# Reading a Minibinder Interface on a Kurthia DUF7352 Protein

The surface our binder covers is a patch of strands and loops, with aromatic and aliphatic side chains lying among aspartates and amides. It belongs to a DUF7352 domain-containing protein from Kurthia, and an 89-residue minibinder meets it with its second and third helices.

Here is the target: MKVYKYPVRVNTVETIDLPLGAKPLSIAFQYDKVYIYALVKPEEQKTASVQVIVAGTGDPLPEDIDTFTYLNTIQMFDQQWNLHGFYKK

Here is the starting binder: SIVEKFKKAGEKFLKKALKKLEKAKKSKKAVKEKAEELQRELQHFVGAWIKENYGDFHHNASAEEKAQIFELYSEFNKGISEKKEELLQ

Backbone model:
Amino acid sequence: MKVYKYPVRVNTVETIDLPLGAKPLSIAFQYDKVYIYALVKPEEQKTASVQVIVAGTGDPLPEDIDTFTYLNTIQMFDQQWNLHGFYKK
Amino acid sequence: SIVEKFKKAGEKFLKKALKKLEKAKKSKKAVKEKAEELQRELQHFVGAWIKENYGDFHHNASAEEKAQIFELYSEFNKGISEKKEELLQ
Repeated sequence: MKVYKYPVRVNTVETIDLPLGAKPLSIAFQYDKVYIYALVKPEEQKTASVQVIVAGTGDPLPEDIDTFTYLNTIQMFDQQWNLHGFYKK
Repeated sequence: SIVEKFKKAGEKFLKKALKKLEKAKKSKKAVKEKAEELQRELQHFVGAWIKENYGDFHHNASAEEKAQIFELYSEFNKGISEKKEELLQ
């Protein structure tokens, strides 16, 4: 198994296709984008849809946020903007 | 708008950053190191700009403004990366 990264937008619910059986691990900021990192089987050809939301402190969340799994929080731009990652299979 | 003000300030930062990167073209190692330094400086610039212009970014910026500022940051960061790759050829 390997850890892959997938770009995500901020402040919107996204549906992304991950390899079947993928396990989301965390969000992180690279220099270019925010990514969701997932544990995957590289040979897996089938995909499953996963909902992802990356939202800032104080920003609105989906009404069904309590059905999502929290991953982690990251701090951006010298701690001026904190982002919280969630997913739902 | 405040987002347009950020865009103008960021474009000014990027113009200066690209000139500094051009001066480092003496070796591939110097180009890589300077590009990384400039990308870190860009993050500090954005943090300082946000603090000066919004104060409490979480409360004073809309979710849309936060996303737009992040998209503009990503464009400026990409500009540094593209210049780096040009100089490494």

The structures are predictions, and every verdict on binding comes from scoring their interfaces, with nothing measured. Each variant makes its swaps in the incumbent, the best binder so far, and is compared with it.

## 1. Gln39Met and Tyr73Thr

We begin with Gln39Met in helix 2 and Tyr73Thr in helix 3, and the score is essentially unchanged. Met39 gives up contact with target Tyr31. Thr73 still touches target Phe77 but loses Phe29 and Tyr31, including the hydrogen bond to Tyr31's backbone. The contacts don't explain why this costs so little, and the incumbent stays.

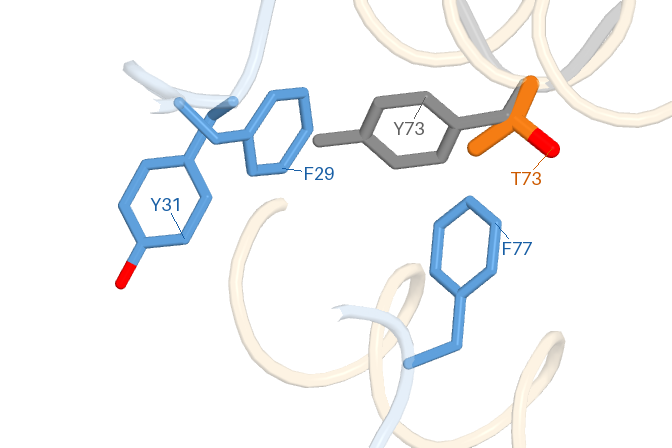
Tyr73Thr beside target Phe29, Tyr31 and Phe77, with the old side chain gray, the new one orange and target residues blue. Dashes in these pictures mark polar contacts in a single prediction; some don't hold up in repeat predictions, and the text doesn't count them.

## 2. Gly47Gln

Gly47Gln, in helix 2, brings a large predicted loss. The glycine only grazes target Phe77 and Gln80, whereas glutamine rests against Phe77 and Asp78 and makes a backbone hydrogen bond to Gln80. However, binder His44 loses its hold on target Asp78. I infer that a side chain here crowds a close approach.

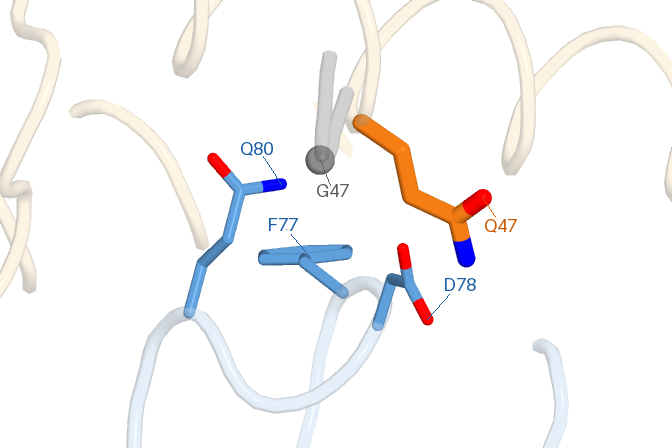
Gly47Gln with target Phe77, Asp78 and Gln80.

## 3. Asn77His

With Asn77His, in helix 3, predicted affinity increases. Asparagine hydrogen-bonds to the backbone of target Tyr31; histidine gives up that bond but lies against both Tyr31 and Asp32. Binder Ser74 also gains a hydrogen bond to target Asp32. A ring may cover this loop better, and we carry His77 forward.

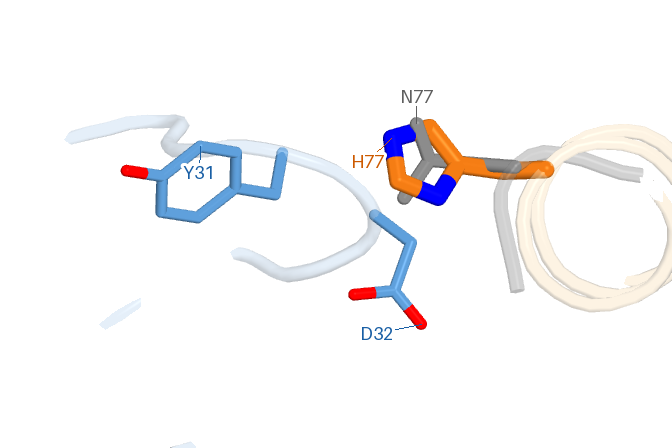
Asn77His with target Tyr31 and Asp32.

## 4. Lys78Gln and Glu82Ala

The helix 3 pair Lys78Gln and Glu82Ala is superior by the score. Binder Lys78 sits near the like charge of target Lys33, while the neutral glutamine hydrogen-bonds to target Asp32. Binder position 82 makes no lasting contact either way. Relief of repulsion is plausible, although neither swap is tested alone. Both join the incumbent.

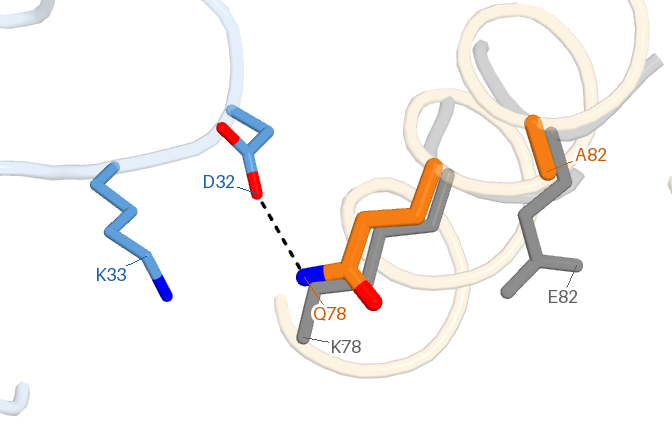
Lys78Gln and Glu82Ala with target Asp32 and Lys33.

## 5. His44Arg and Ala67Phe

Next come His44Arg in helix 2 and Ala67Phe in helix 3, which the calculation disfavors. Arginine might seem a natural partner for target Asp78, yet it hardly reaches the residue that histidine hydrogen-bonds to. Phe67 merely brushes target Arg9, Val10 and Asn11, so its bulk adds little packing. Either swap could be responsible.

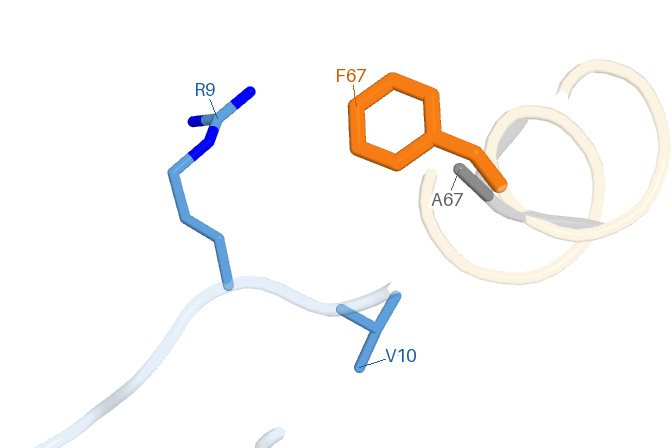
Ala67Phe with target Arg9 and Val10.

## 6. Glu71Tyr and Tyr73Trp

Glu71Tyr with Tyr73Trp, both in helix 3, is far inferior by the score. Tyr71 makes new contact with target Val10, and Trp73 reaches target Met76 but loses the hydrogen bond to Tyr31's backbone. Meanwhile, binder Phe70 parts from target Phe29 and Phe77. The added bulk may disturb existing packing.

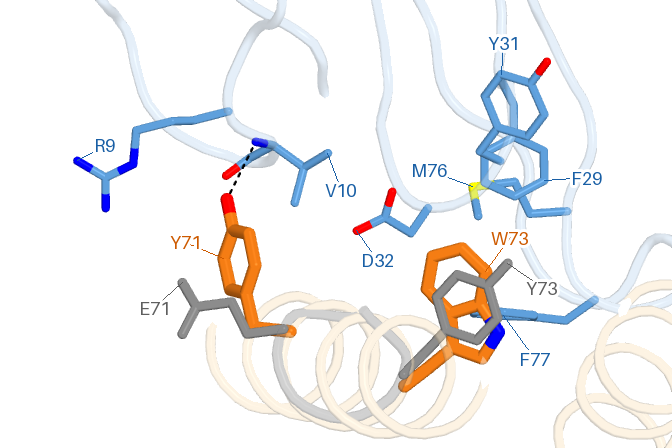
Tyr73Trp and Glu71Tyr with target Arg9, Val10, Phe29, Tyr31, Asp32, Met76 and Phe77.

## 7. Ala63Ile and Ser74Glu

For Ala63Ile and Ser74Glu, also in helix 3, predicted affinity decreases. Isoleucine adds contact with target Pro60 but loses alanine's backbone hydrogen bond to Asn11. Glutamate forfeits serine's bond to target Asp32 and puts a negative charge near that acid. Both could hurt, and we cannot separate them.

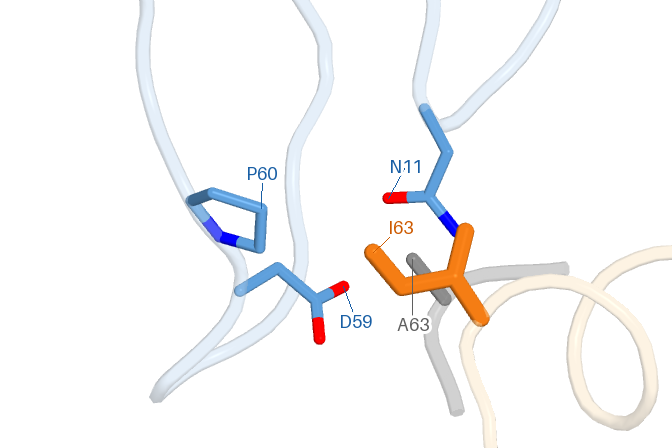
Ala63Ile with target Asn11, Asp59 and Pro60.

## 8. His58Glu

His58Glu, in helix 2, leaves predicted affinity about level. Glutamate keeps histidine's contacts with target Trp81 and Asn82, and adds hydrogen bonds to Thr57 and Asn82. Those bonds may only repay the cost of taking a carboxylate away from water. The incumbent keeps histidine.

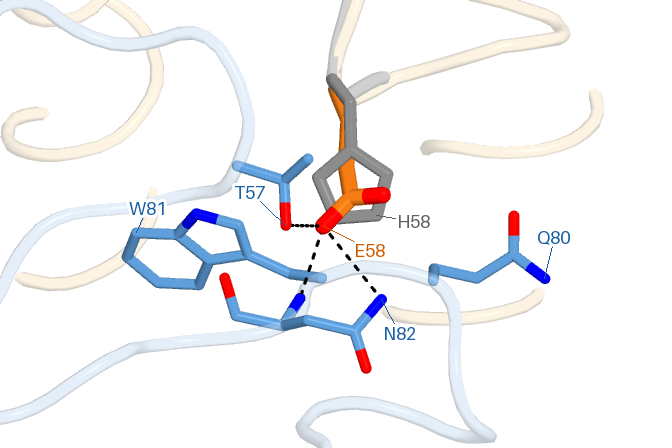
His58Glu with target Thr57, Gln80, Trp81 and Asn82.

## 9. Lys51Ser

The calculation favors Lys51Ser, in helix 2. Lysine leans on target Gln80, which serine scarcely touches. Around it, binder Ile50 gains target Trp81, and binder Gln43 gains target Phe77. Binder His58 trades its hydrogen bond to the backbone of target Asn82 for one to that of Gln80. A shorter side chain may let the helix settle differently. This becomes the incumbent.

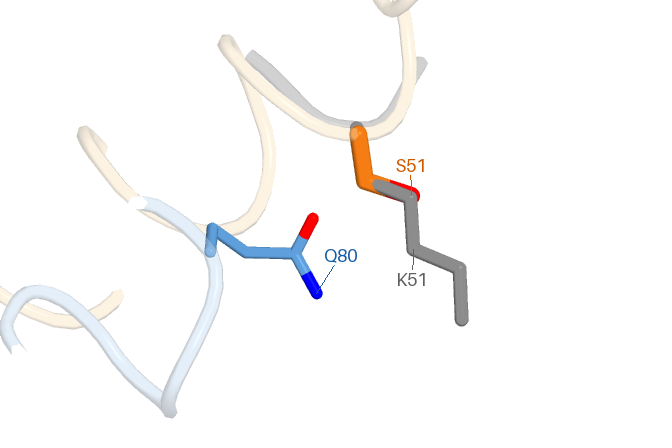
Lys51Ser with target Gln80.

## 10. Ile50Leu

One position earlier, Ile50Leu produces a large predicted loss. Leucine keeps target Gln80 but loses Trp81, and binder His58 returns to the backbone of target Asn82. The two side chains are isomers, so the difference probably lies in where they branch.

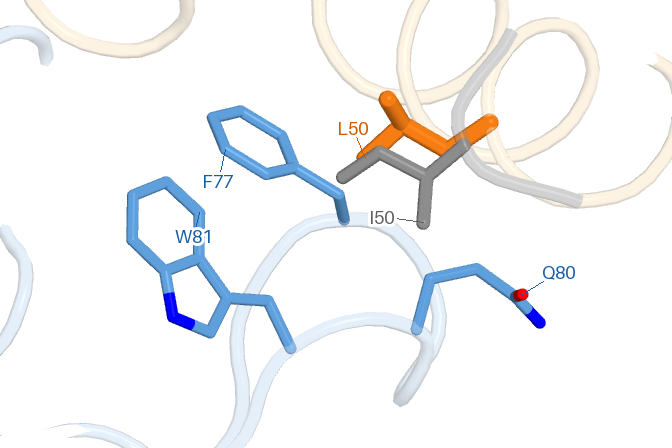
Ile50Leu with target Phe77, Gln80 and Trp81.

## 11. Val46Ile and Tyr73Phe

Val46Ile in helix 2 with Tyr73Phe in helix 3 is strongly disfavored by the calculation. Isoleucine touches target Phe77, just as valine does. Phe73 keeps target Phe29, Asp32 and Phe77 but loses Tyr31, having no hydroxyl to offer its backbone. This variant alone cannot apportion the loss.

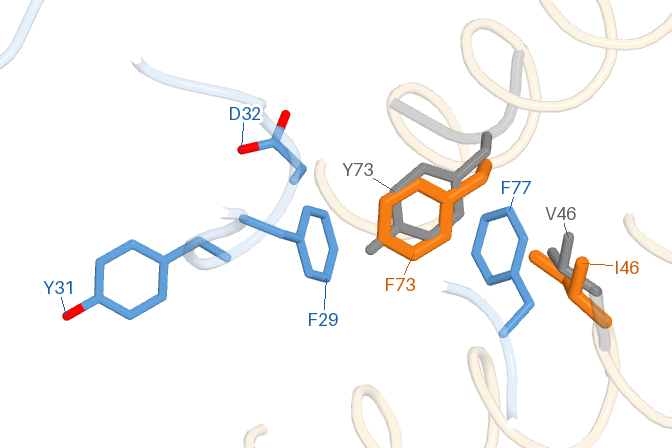
Tyr73Phe and Val46Ile with target Phe29, Tyr31, Asp32 and Phe77.

## 12. Ile50Val

With Ile50Val, predicted affinity decreases sharply. Valine branches like isoleucine but is a carbon shorter, and it keeps target Gln80 while losing Trp81. Taken with the leucine result, this suggests that the position needs both isoleucine's shape and its reach.

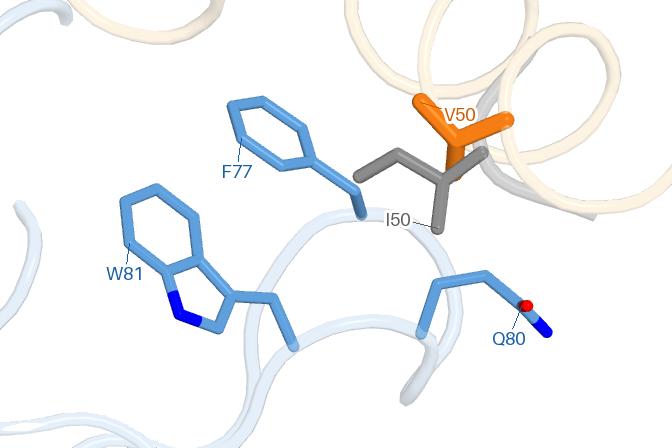
Ile50Val with target Phe77, Gln80 and Trp81.

## 13. Gln43Met and Tyr73Arg

Combining Gln43Met in helix 2 with Tyr73Arg is far inferior by the score. In the incumbent, both positions touch target Phe29 and Phe77 and hydrogen-bond to the backbone of Tyr31. The variant cannot be placed reliably on the target, so its contacts offer no explanation. Replacing both partners of that backbone may simply be too much.

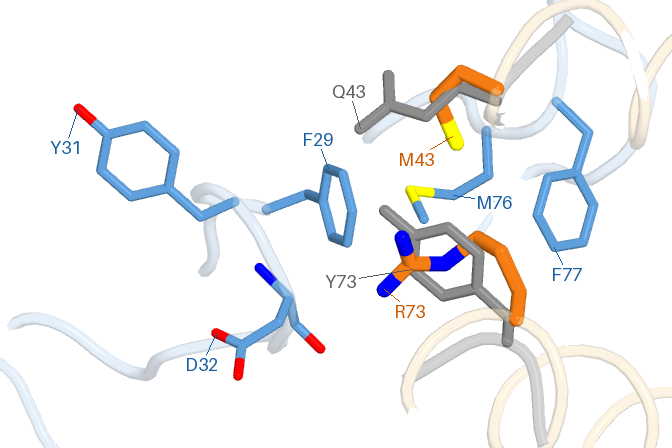
Tyr73Arg and Gln43Met with target Phe29, Tyr31, Asp32, Met76 and Phe77.

## 14. His77Phe

His77Phe makes no real difference to the score. Either ring lies against target Tyr31 and Asp32, which suggests that a flat surface matters more here than histidine's nitrogens. The incumbent retains His77.

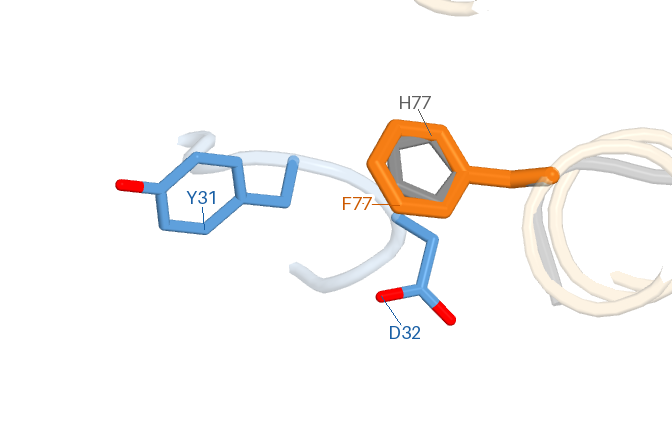
His77Phe with target Tyr31 and Asp32.

## 15. Phe70Tyr

Phe70Tyr, in helix 3, gives a large predicted loss. Phenylalanine nestles among target Val10, Phe29, Lys33, Val34, Met76, Phe77 and Trp81. Tyrosine hydrogen-bonds to Val34's backbone but leaves Phe29, Lys33 and Phe77, while binder Ser74 and Gln78 lose bonds to target Asp32. Accommodating the hydroxyl seems to pull the ring out of place.

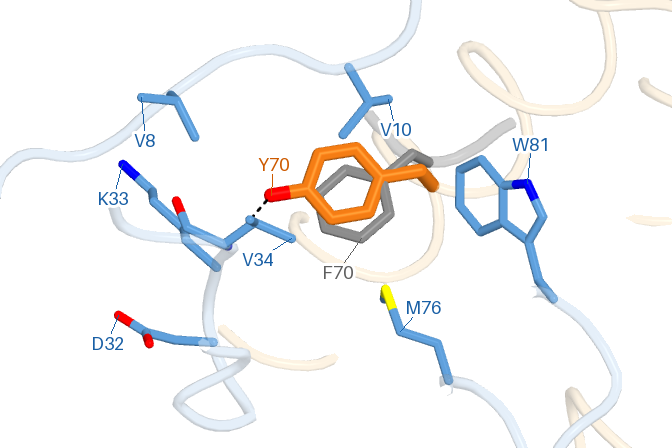
Phe70Tyr with target Val8, Val10, Asp32, Lys33, Val34, Met76 and Trp81.

## 16. Phe70Leu

The calculation strongly disfavors Phe70Leu. Of phenylalanine's target partners, leucine keeps only Val10 and Trp81. Being hydrophobic is apparently not enough: this pocket seems to need the breadth of the ring.

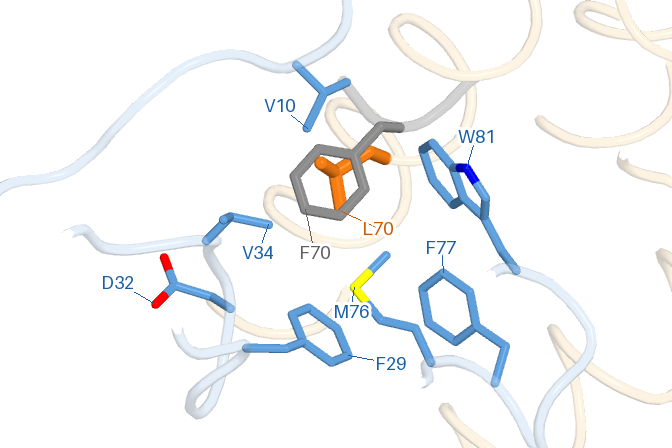
Phe70Leu with target Val10, Phe29, Asp32, Val34, Met76, Phe77 and Trp81.

## 17. Tyr73Phe

On its own, Tyr73Phe lowers predicted affinity. Contact with target Tyr31 and the bond to its backbone again disappear, suggesting that the hydroxyl helps seat a ring here. Threonine is tolerated without that bond in variant 1, though in an earlier binder and with another swap. The present loss is milder than in variant 11, so Val46Ile probably adds a cost there.

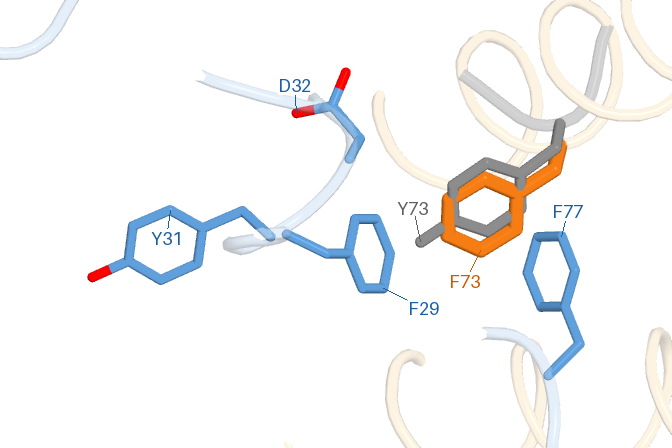
Tyr73Phe with target Phe29, Tyr31, Asp32 and Phe77.

## 18. Gln43Tyr and Phe70Lys

Gln43Tyr together with Phe70Lys is a large predicted loss. Tyr43 lies against target Phe29, Tyr31 and Phe77, with its hydrogen bond moving from the backbone of Tyr31 to that of Phe77. Lys70 retains only target Trp81. A charged chain is an unlikely fit for this largely hydrophobic pocket, though its effect is not isolated.

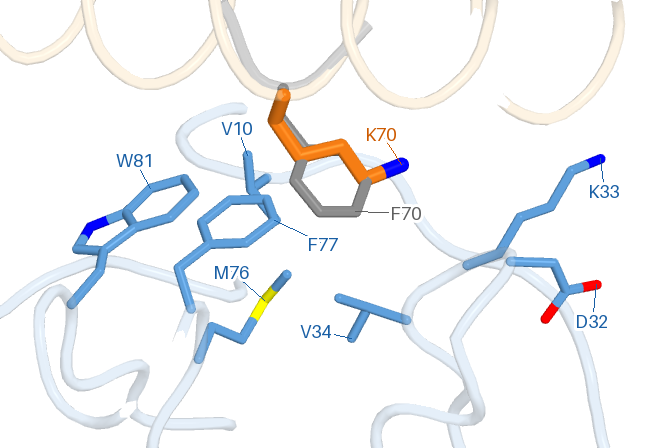
Phe70Lys with target Val10, Asp32, Lys33, Val34, Met76, Phe77 and Trp81.

## 19. Phe57Tyr

Phe57Tyr, in helix 2, is inferior by the score. Both rings touch target Trp81, and the hydroxyl finds no target partner. Binder Ile50 loses Trp81, and binder His58 shifts back to target Asn82. That rearrangement accompanies several different swaps, so it doesn't pin down the cause.

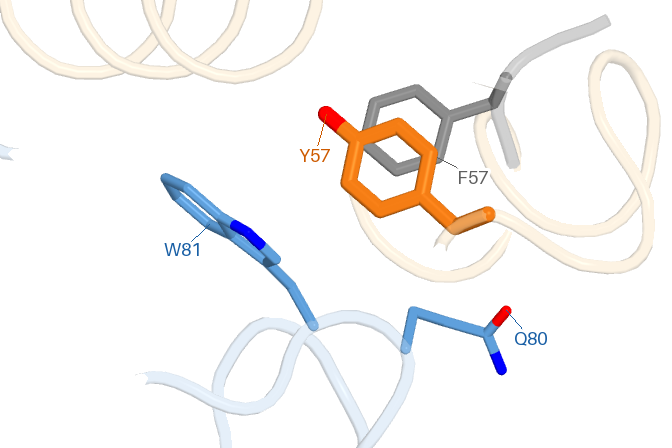
Phe57Tyr with target Gln80 and Trp81, the old binder overlaid on the new pose.

## What this target wants

The best design overall is variant 9, which carries Lys51Ser, Asn77His, Lys78Gln and Glu82Ala. It is far superior to the start by the score, and its interface is predicted with confidence.

Here is its sequence: SIVEKFKKAGEKFLKKALKKLEKAKKSKKAVKEKAEELQRELQHFVGAWISENYGDFHHNASAEEKAQIFELYSEFHQGISAKKEELLQ

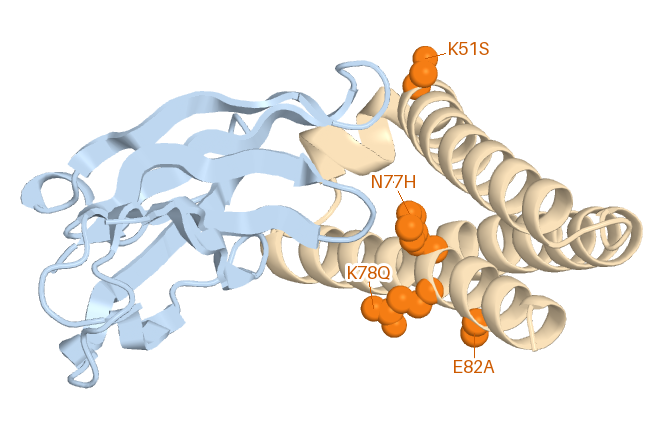
The final complex, with the target pale blue, the binder pale orange and side chains that differ from the start as orange spheres.

The predictions favor a closely fitted hydrophobic center. Binder Phe70 fills the target's pocket, binder Ile50 and Phe57 meet target Trp81, and binder Val46 meets target Phe77. Along helix 2, they favor leaving room, with glycine at binder position 47 and serine at 51.

At the target loop holding Tyr31 and Asp32, they favor a ring at binder position 77, either histidine or phenylalanine, and tyrosine over phenylalanine at 73. The best design also places uncharged hydrogen-bonding groups there, with binder Gln43, Ser74 and Gln78, although these are tested only in paired swaps. Elsewhere, binder Lys66 forms a salt bridge with target Asp59 that no swap probes directly, and binder position 58 accepts histidine or glutamate.

The calculations advise against reshaping binder Phe70 or Ile50 and against adding a hydroxyl to binder Phe57. More tentatively, they disfavor like charges beside target Asp32 and Lys33. An extra hydrogen bond or a bulkier side chain is no predicted gain if it unsettles the packing already in place.